# Shaping a minibinder against a bacterial peroxiredoxin

Our target is a bacterial thioredoxin-dependent peroxiredoxin, an enzyme that reduces peroxides.

Target sequence: MTLSVGDPAPDFTLPGTDGTPEGTRDYALNGFRGGPVVLVFYPGDNTPVCTRQLTTYTTEADQFADVGAQVLAISPQDVPSHQDFADKQGGFAFPLLADTDKAVGESYGVLGPIGFYRRSVFVVDGDGVVRYAHRAVAGLTFRPTNEIVDAVRSIG

The site is mostly loops. One stretch runs from P43 through N46 and T47 into a helix carrying P48, V49 and C50. Another presents the hydrophobic P113, I114 and F116, followed by R118 and R119. A third supplies V137 to L140, and K88 sits on a separate helix.

We start with a 64-residue minibinder that meets this site through two helices.

Starting sequence: SRRERLERLKRMIRRLARLAMRRLREMKRNGVDEEVVNVLFEILIFILELAEAIIEELEEEEEQ

Modelled complex:
């Protein structure tokens, strides 16, 4: 069954990093109850489109903050890879989570051909319910910040 | 049938993608510039996704 708007978001706990020792820890989705969460599934660290996507969201982080949204970016690469990626880009405004066995990607239905992540964005509300879902057919472009923020504003 | 030929094409494309990914991993192990490998990786994923989307569109147009 495909995860859709109105469904409970599959729960998870993943190791991740925000680039600091304090922010290098496990992140549980249910630890963010009470406010909206933006889940950004991306195919790979250090690739051009993923880099532009995450740096754009970082540059525009005030827009997510204005609507109280916590961004979590997720890919199959491990925490050391995520730390290297963040270091190379001067830091991201949100943690990068490691789904190394791809179980979370599977549960969100974002695994594409030969098991790579489709570039995807979900908005999960403060009660853990999916309110927006976009899975790219072909991932050369990414959802602009204002589209995601508009989806958060539409929670109501 | 056309559907059977499209399914074989999809399998062939996936096989070629796996071979290409193996080659990219070899290039990385052999010291090829990481930036080049990362660009090629992203291009390969995009091409695979696009090819499968086109084939699936053609499958949906199959006469009944």
């Amino acid at each position: 069954m495909t995860l859709s708007v109105g469904d409970p978001a599959p729960d998870f706990t993943l190791p991740g990093t925000d680039g600091t020792p304090e922010g290098t820890r496990d992140y549980a989705l249910n630890g963010f109850r009470g406010g909206p969460v933006v889940l950004v599934f991306y195919p790979g660290d250090n690739t051009p489109v993923c880099t532009r996507q995450l740096t754009t969201y970082t540059t525009e982080a005030d827009q997510f903050a204005d609507v109280g949204a916590q961004v979590l970016a997720i890919s199959p690469q491990d925490v050391p890879s995520h730390q290297d990626f963040a270091d190379k880009q001067g830091g991201f405004a949100f943690p990068l989570l490691a789904d190394t066995d791809k179980a979370v990607g599977e549960s969100y239905g974002v695994l594409g051909p030969i098991g790579f992540y489709r570039r995807s964005v979900f908005v999960v509300d403060g009660d853990g319910v999916v309110r927006y879902a976009h899975r790219a057919v072909a991932g050369l472009t990414f959802r602009p910040t204002n589209e995601i923020v508009d989806a958060v504003r539409s929670i109501g | 049938s056309r559907r059977e030929r499209l399914e074989r094409l999809k399998r062939m494309i996936r096989r070629l993608a796996r071979l290409a990914m193996r080659r990219l991993r070899e290039m990385k192990r052999n010291g090829v510039d990481e930036e080049v490998v990362n660009v090629l990786f992203e291009i390969l994923i995009f091409i695979l996704e696009l090819a499968e989307a086109i084939i699936e569109e053609l499958e949906e147009e199959e006469e009944q």

None of these binders has been made or tested; every structure and binding effect is a prediction. Each round applies a few swaps to the baseline, the best design so far. Swap positions always refer to the binder.

## Round 1

We begin with F to H at position 41 and E to R at position 49. Predicted binding is weaker.

On the binder's second helix, F41 lies against the target's T47 and F116, while the more polar H41 keeps only T47. The binder's R49 trades a backbone hydrogen bond to the target's G139 for one to V137, and brings its positive charge near the target's R118. Lost aromatic packing and charge repulsion are both plausible costs, so we keep the starting design.

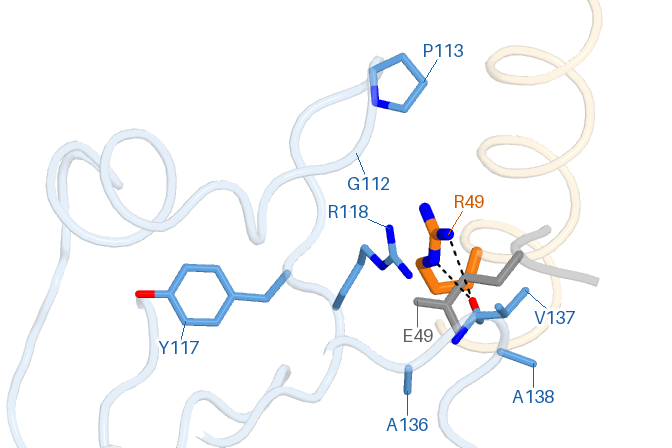
E to R at position 49 near the target's R118 and V137, with the old side chain gray, the new one orange and target residues blue. In every panel, a dashed line is a polar contact in that particular model; the description keeps to bonds found in a majority of the models.

## Round 2

Next come M to I at position 21 and F to L at position 46, and predicted binding is much weaker.

M21 reaches from the binder's first helix to the target's F116, and the binder's F46 rests on the target's A138 and L140. Both replacements are hydrophobic, so shape may be the issue. But the variant has no reliable placement, leaving us no new contacts to inspect.

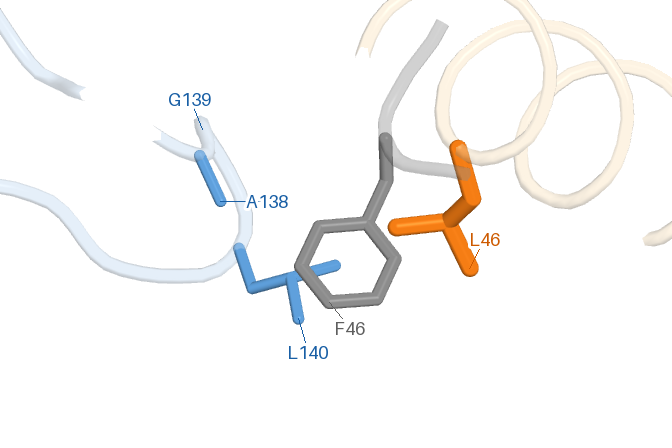
F to L at position 46, beside the target's A138, G139 and L140.

## Round 3

With F to A at position 46 and I to T at position 47, predicted binding hardly moves.

The binder's A46 still touches the target's A138 and L140, which suggests the ring is dispensable. Position 47 has no lasting target contact either way. The salt bridge from the binder's E34 to the target's K88 also disappears, at no net cost. The baseline stays.

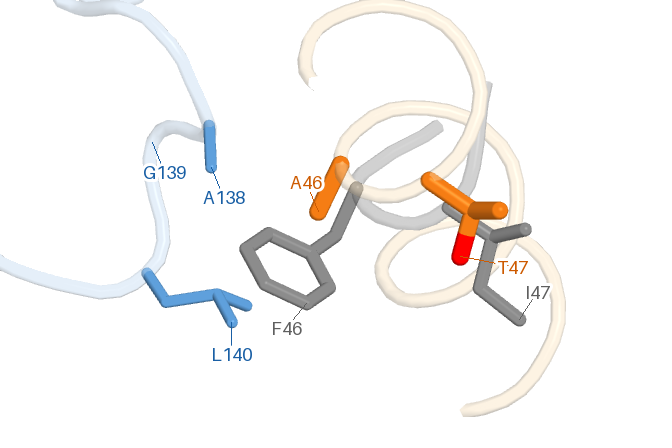
F to A at position 46, with the target's A138, G139 and L140.

## Round 4

Here we have N to Q at position 38, I to M at 45, F to P at 46 and E to Q at 52. The predicted binding weakens sharply.

In the baseline, the binder's N38 hydrogen-bonds to the backbone of the target's N46, I45 meets the target's F116, and E52 meets its P113. The variant cannot be positioned with confidence. Proline is a natural suspect, since it interrupts a helix's backbone hydrogen bonds, but it is only one of four changes.

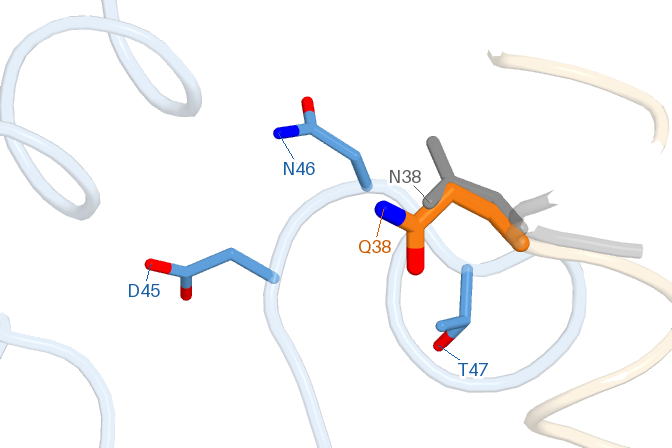
N to Q at position 38, next to the target's D45, N46 and T47.

## Round 5

Now take L to V at position 48 and E to H at position 52. Predicted binding is stronger.

The binder's V48 keeps the leucine's contacts with the target's P113 and I114, and H52 stays on P113. Around them, the binder's R14 gains P113, and its A17 and I45 gain I114. Perhaps the shorter valine lets this loop settle closer, or a histidine ring suits proline better than a carboxylate does. Both swaps enter the baseline.

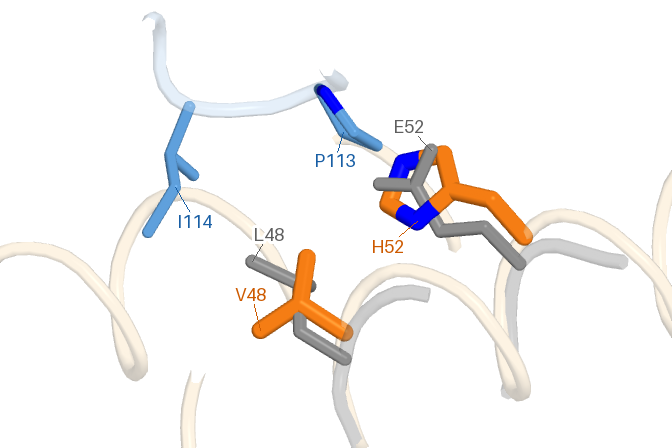
L to V at position 48 and E to H at 52, against the target's P113 and I114.

## Round 6

M to F at position 21 and F to Y at position 46 give much weaker predicted binding.

The binder's F21 touches the target's I114 as well as F116. Its Y46 leaves the target's A138 and hydrogen-bonds to R119 and the G139 backbone. Yet the binder's A17 and I45 lose I114, and its F41 loses the target's T47. The new contacts may come at the expense of the surrounding fit.

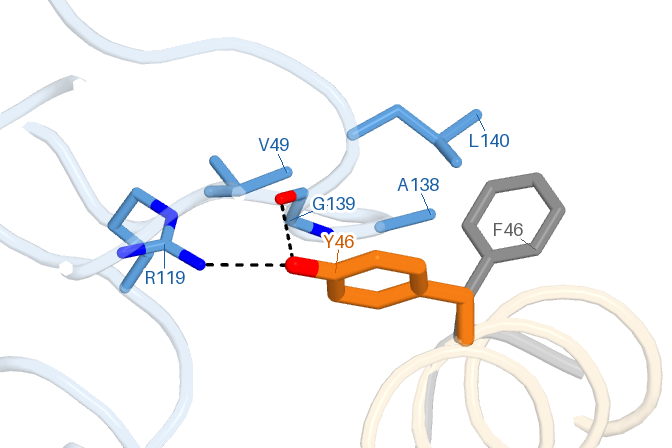
F to Y at position 46, among the target's V49, R119, G139 and L140.

## Round 7

This round combines E to R at position 42, I to F at 45, E to F at 49 and A to N at 53. Predicted binding falls steeply.

Consider what the binder's E42 does in the baseline. It hydrogen-bonds to the target's T47 and the backbone of V49 and C50, and forms a salt bridge with R119. Such a pocket suits a carboxylate and would likely repel arginine. Two added rings might also crowd the interface, but no dependable complex emerges to tell us.

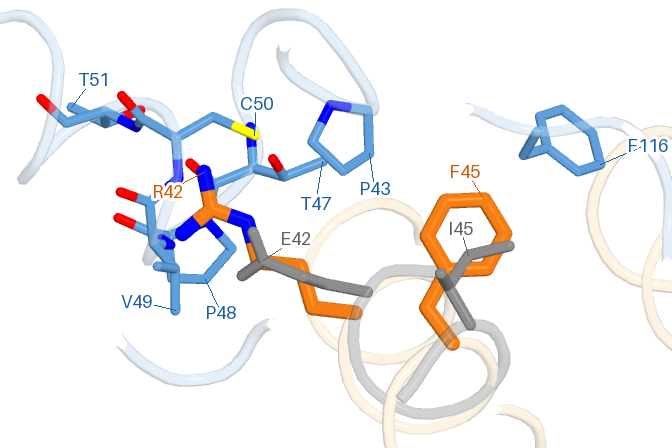
E to R at position 42 and I to F at 45, overlaid on the earlier pose near the target's T47, V49, C50 and F116.

## Round 8

The swaps are R to M at position 14, E to D at 34, F to I at 41 and I to T at 45. Binding is predicted to be far weaker.

The original residues at 14, 41 and 45 together cover the target's P113, I114 and F116, while E34 pairs with its K88. A lost ring and a polar threonine could thin that hydrophobic cover, though the variant's position is too uncertain to confirm it.

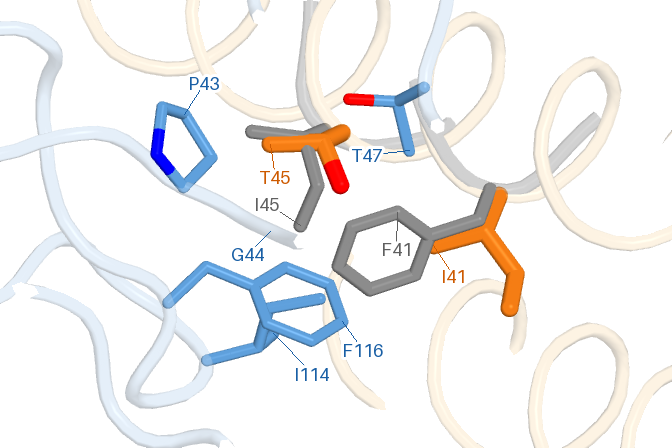
F to I at position 41 and I to T at 45, near the target's P43, T47, I114 and F116.

## Round 9

We try F to G at position 41, E to K at 42, F to Y at 46 and L to I at 50. Again, predicted binding is much weaker.

Glycine removes the ring that covers the target's P43, T47 and F116, and lysine reverses the charge facing its R119. The binder's L50 only grazes the target's A138 to begin with. With no trustworthy pose, we cannot divide the blame.

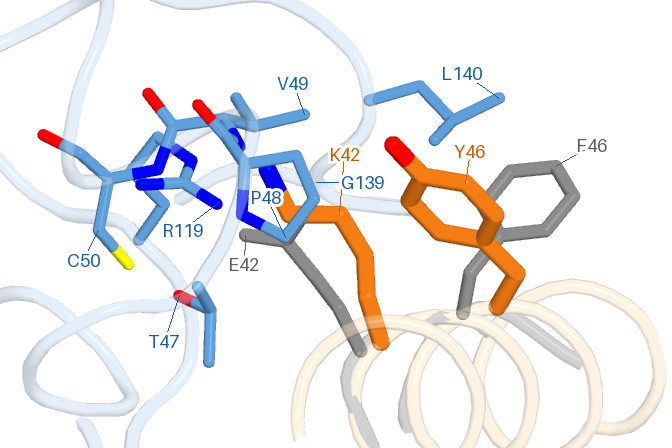
E to K at position 42 and F to Y at 46, overlaid on the earlier pose beside the target's C50, R119 and L140.

## Round 10

What about R to L at position 14, V to Q at 39, E to T at 42 and F to I at 46? Predicted binding drops a long way.

Short and uncharged, the binder's T42 touches only the target's P48, losing the glutamate's hydrogen bonds and salt bridge. That is probably a major cost, though the others lose ground too: L14 gives up the target's I114, Q39 scarcely reaches its P48, and I46 lets go of its A138.

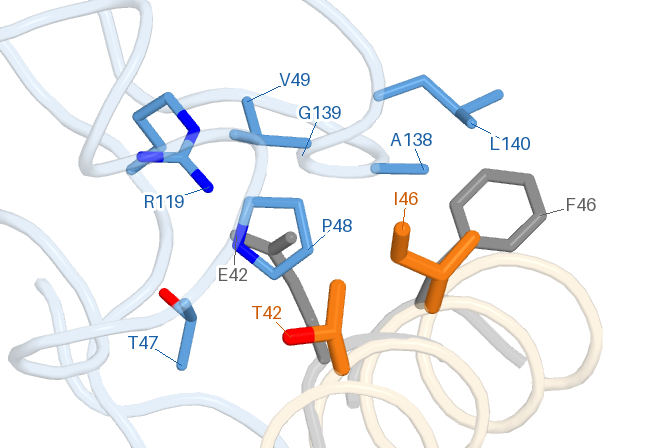
E to T at position 42 and F to I at 46, with the target's T47, P48, R119 and L140.

## Round 11

After M to P at position 21 and F to Y at position 41, predicted binding is far weaker.

Both original residues lean on the target's F116. Proline may distort the binder's first helix, and tyrosine's hydroxyl may find no room or partner. These remain guesses, because the variant has no convincing binding position.

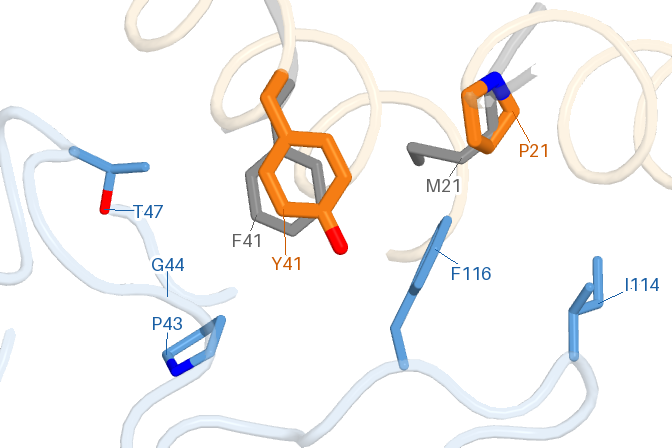
F to Y at position 41 and M to P at 21, around the target's P43, T47 and F116.

## Round 12

Now we have M to F at position 21, E to N at 34, F to L at 41 and H to Q at 52. The result is much weaker predicted binding.

The binder's L41 keeps the target's F116 but misses its P43 and T47, and the neutral N34 drops the salt bridge to K88. Q52 still meets the target's P113. As in round 6, F21 reaches the target's I114 while other binder residues lose it, here I45 and V48. The rigid ring may be displacing its neighbours.

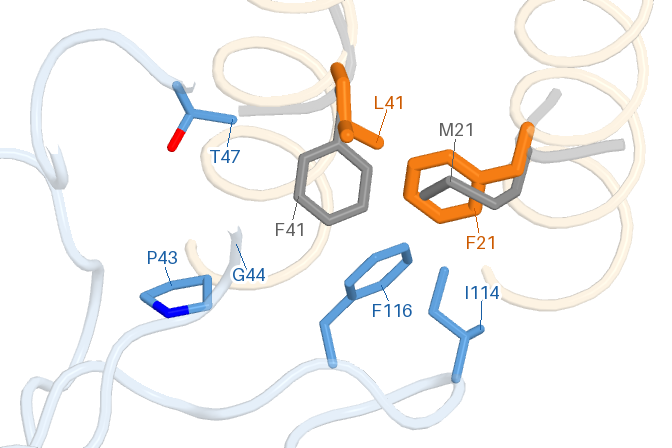
F to L at position 41 and M to F at 21, near the target's P43, T47, I114 and F116.

## Round 13

F to V at position 41, F to W at 46, E to Y at 49 and H to N at 52 weaken predicted binding.

The binder's W46 and N52 keep their predecessors' partners, and its Y49 spreads across the target's loop from G112 to R118. However, V41 retains only the target's F116, the binder's R14 leaves that loop, and E42 loses its hydrogen bond to the target's C50. The tyrosine's broad contact apparently does not compensate.

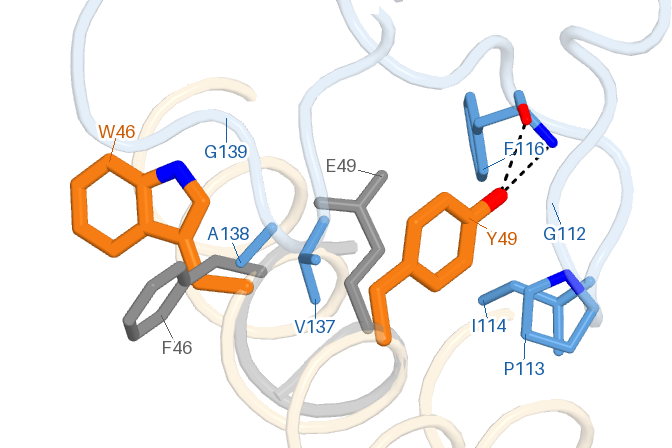
E to Y at position 49 and F to W at 46, with the target's P113, I114, F116 and A138.

## Round 14

Next are I to L at position 45, F to A at 46, E to N at 49 and E to R at 57. Predicted binding comes out stronger.

The binder's L45 keeps the target's F116 and exchanges I114 for P43, while its M21 picks up I114. A46 retains the target's A138 and L140, N49 only brushes the surface, and R57 has no stable contact. The binder's V48 lets go of the target's P113.

Leucine may fit better, and it favors helices more than isoleucine does. Alanine at 46 accompanied no change in round 3, so the gain probably involves the other swaps. All four join the baseline.

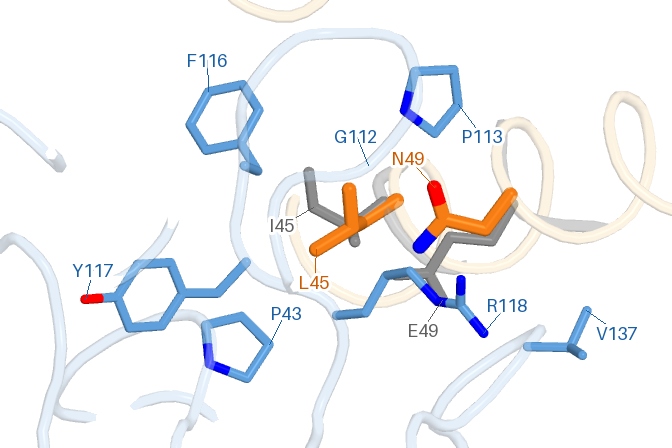
E to N at position 49 and I to L at 45, beside the target's P43, P113, F116 and R118.

## Round 15

With R to Y at position 18, V to T at 39, E to T at 42 and L to V at 45, predicted binding declines heavily.

The binder's Y18 still meets the target's I114, but T39 hardly reaches its P48 and V45 loses its P43. As in round 10, threonine at 42 makes none of the glutamate's polar interactions, a likely shared cause.

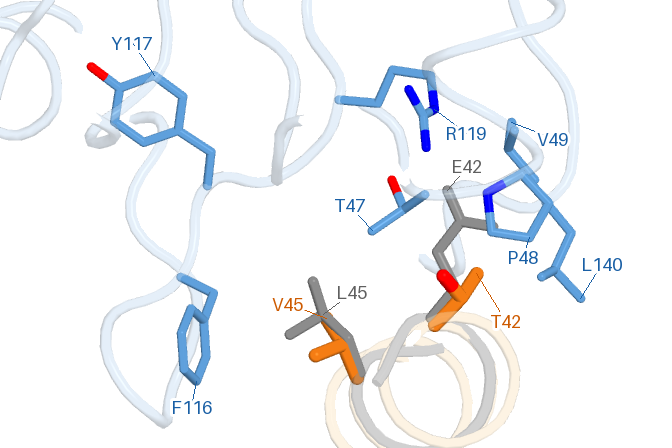
E to T at position 42 and L to V at 45, facing the target's T47, V49, F116 and R119.

## Round 16

A to G at position 20 and N to G at position 38 leave predicted binding essentially unchanged.

Position 20 has no persistent target contact before or after. The binder's G38 loses the hydrogen bond to the backbone of the target's N46, while the binder's N49 gains one to the target's V137. Either the lost bond matters little or the gain offsets it. We keep the baseline.

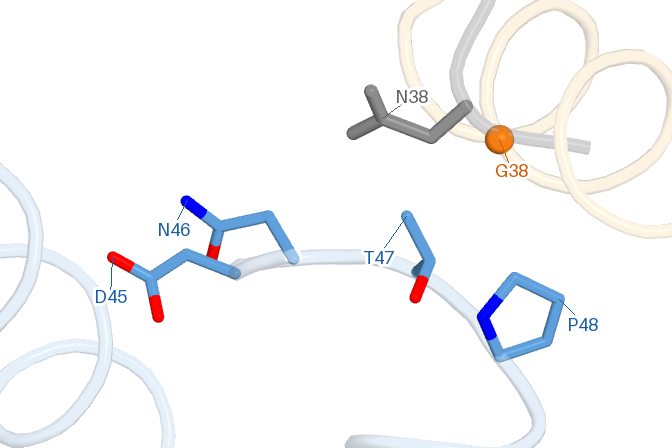
N to G at position 38, by the target's N46, T47 and P48.

## Round 17

For A to L at position 46 and L to I at position 50, predicted binding is weaker.

The binder's L46 adds the target's G139 to A138 and L140, and I50 now sits against A138. So contact increases, which does not explain the loss. Neither swap is kept.

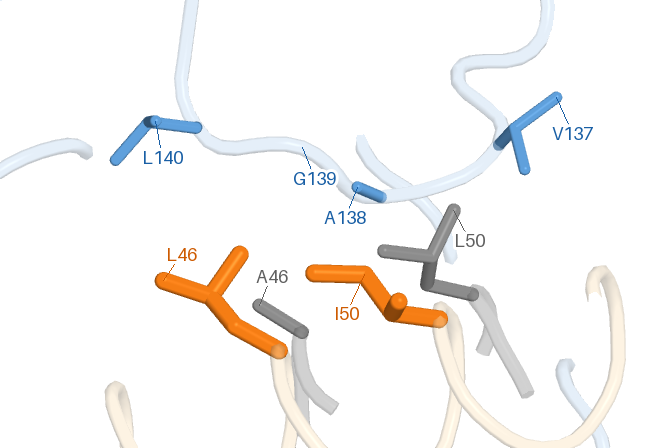
A to L at position 46 and L to I at 50, along the target's V137 to L140.

## Round 18

R to S at position 14 and A to V at position 17 yield weaker predicted binding.

The binder's R14 lies on the target's P113 and I114, probably using its long hydrocarbon stem, whereas serine only skims I114. V17, though larger than alanine, also has less contact with I114. The first helix seems to sit less snugly on this loop.

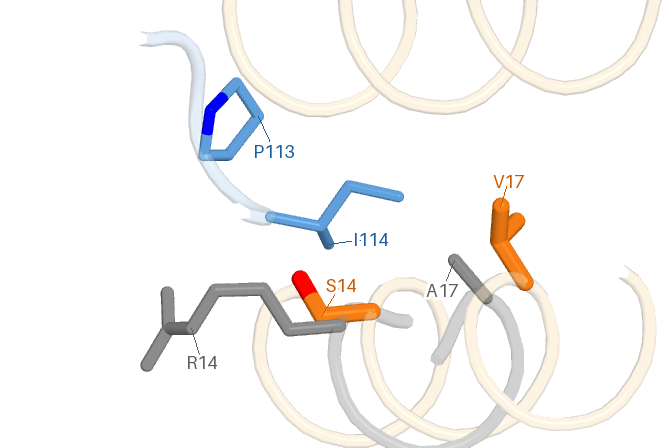
R to S at position 14 and A to V at 17, opposite the target's P113 and I114.

## The resulting design

The best design is the one from round 14. It carries L45, A46, V48, N49, H52 and R57, has a confidently modelled interface, and is predicted to bind far more strongly than the start.

Final sequence: SRRERLERLKRMIRRLARLAMRRLREMKRNGVDEEVVNVLFEILLAIVNLAHAIIERLEEEEEQ

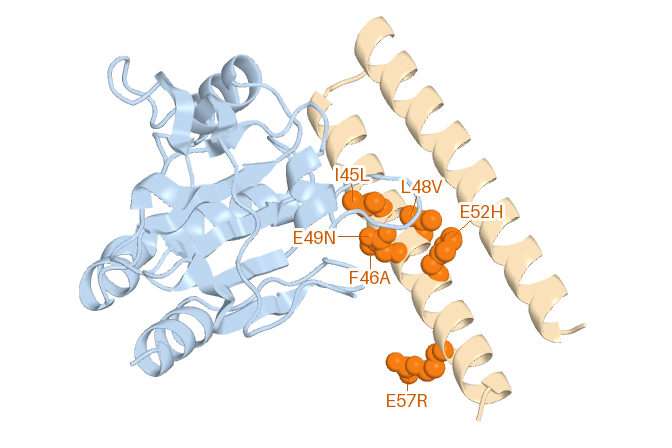
The final complex, with the target pale blue, the binder pale orange and side chains that differ from the start as orange spheres.

## What this target wants

Because the swaps come in groups, these preferences are inferred from patterns across rounds.

The predictions favor glutamate at binder position 42, where it can accept hydrogen bonds from the target's T47, V49 and C50 and pair with R119. Every variant with a positive or shorter residue there has much weaker predicted binding.

They also favor a fitted hydrophobic surface. The binder's F41 and L45 cover the target's P43 and F116, and its flexible M21 spans F116 and I114. Its R14, A17, R18, V48 and H52 surround the target's P113 and I114, while V39 rests on the target's P48.

Alanine is enough at position 46, and a modest neutral residue works at 49. The polar contacts of the binder's E34 and N38 look more negotiable.

The predictions argue against proline within the helices, positive charge facing the target's R118 or R119, replacing the binder's F41 or M21, and bulk that gains contacts by dislodging its neighbours.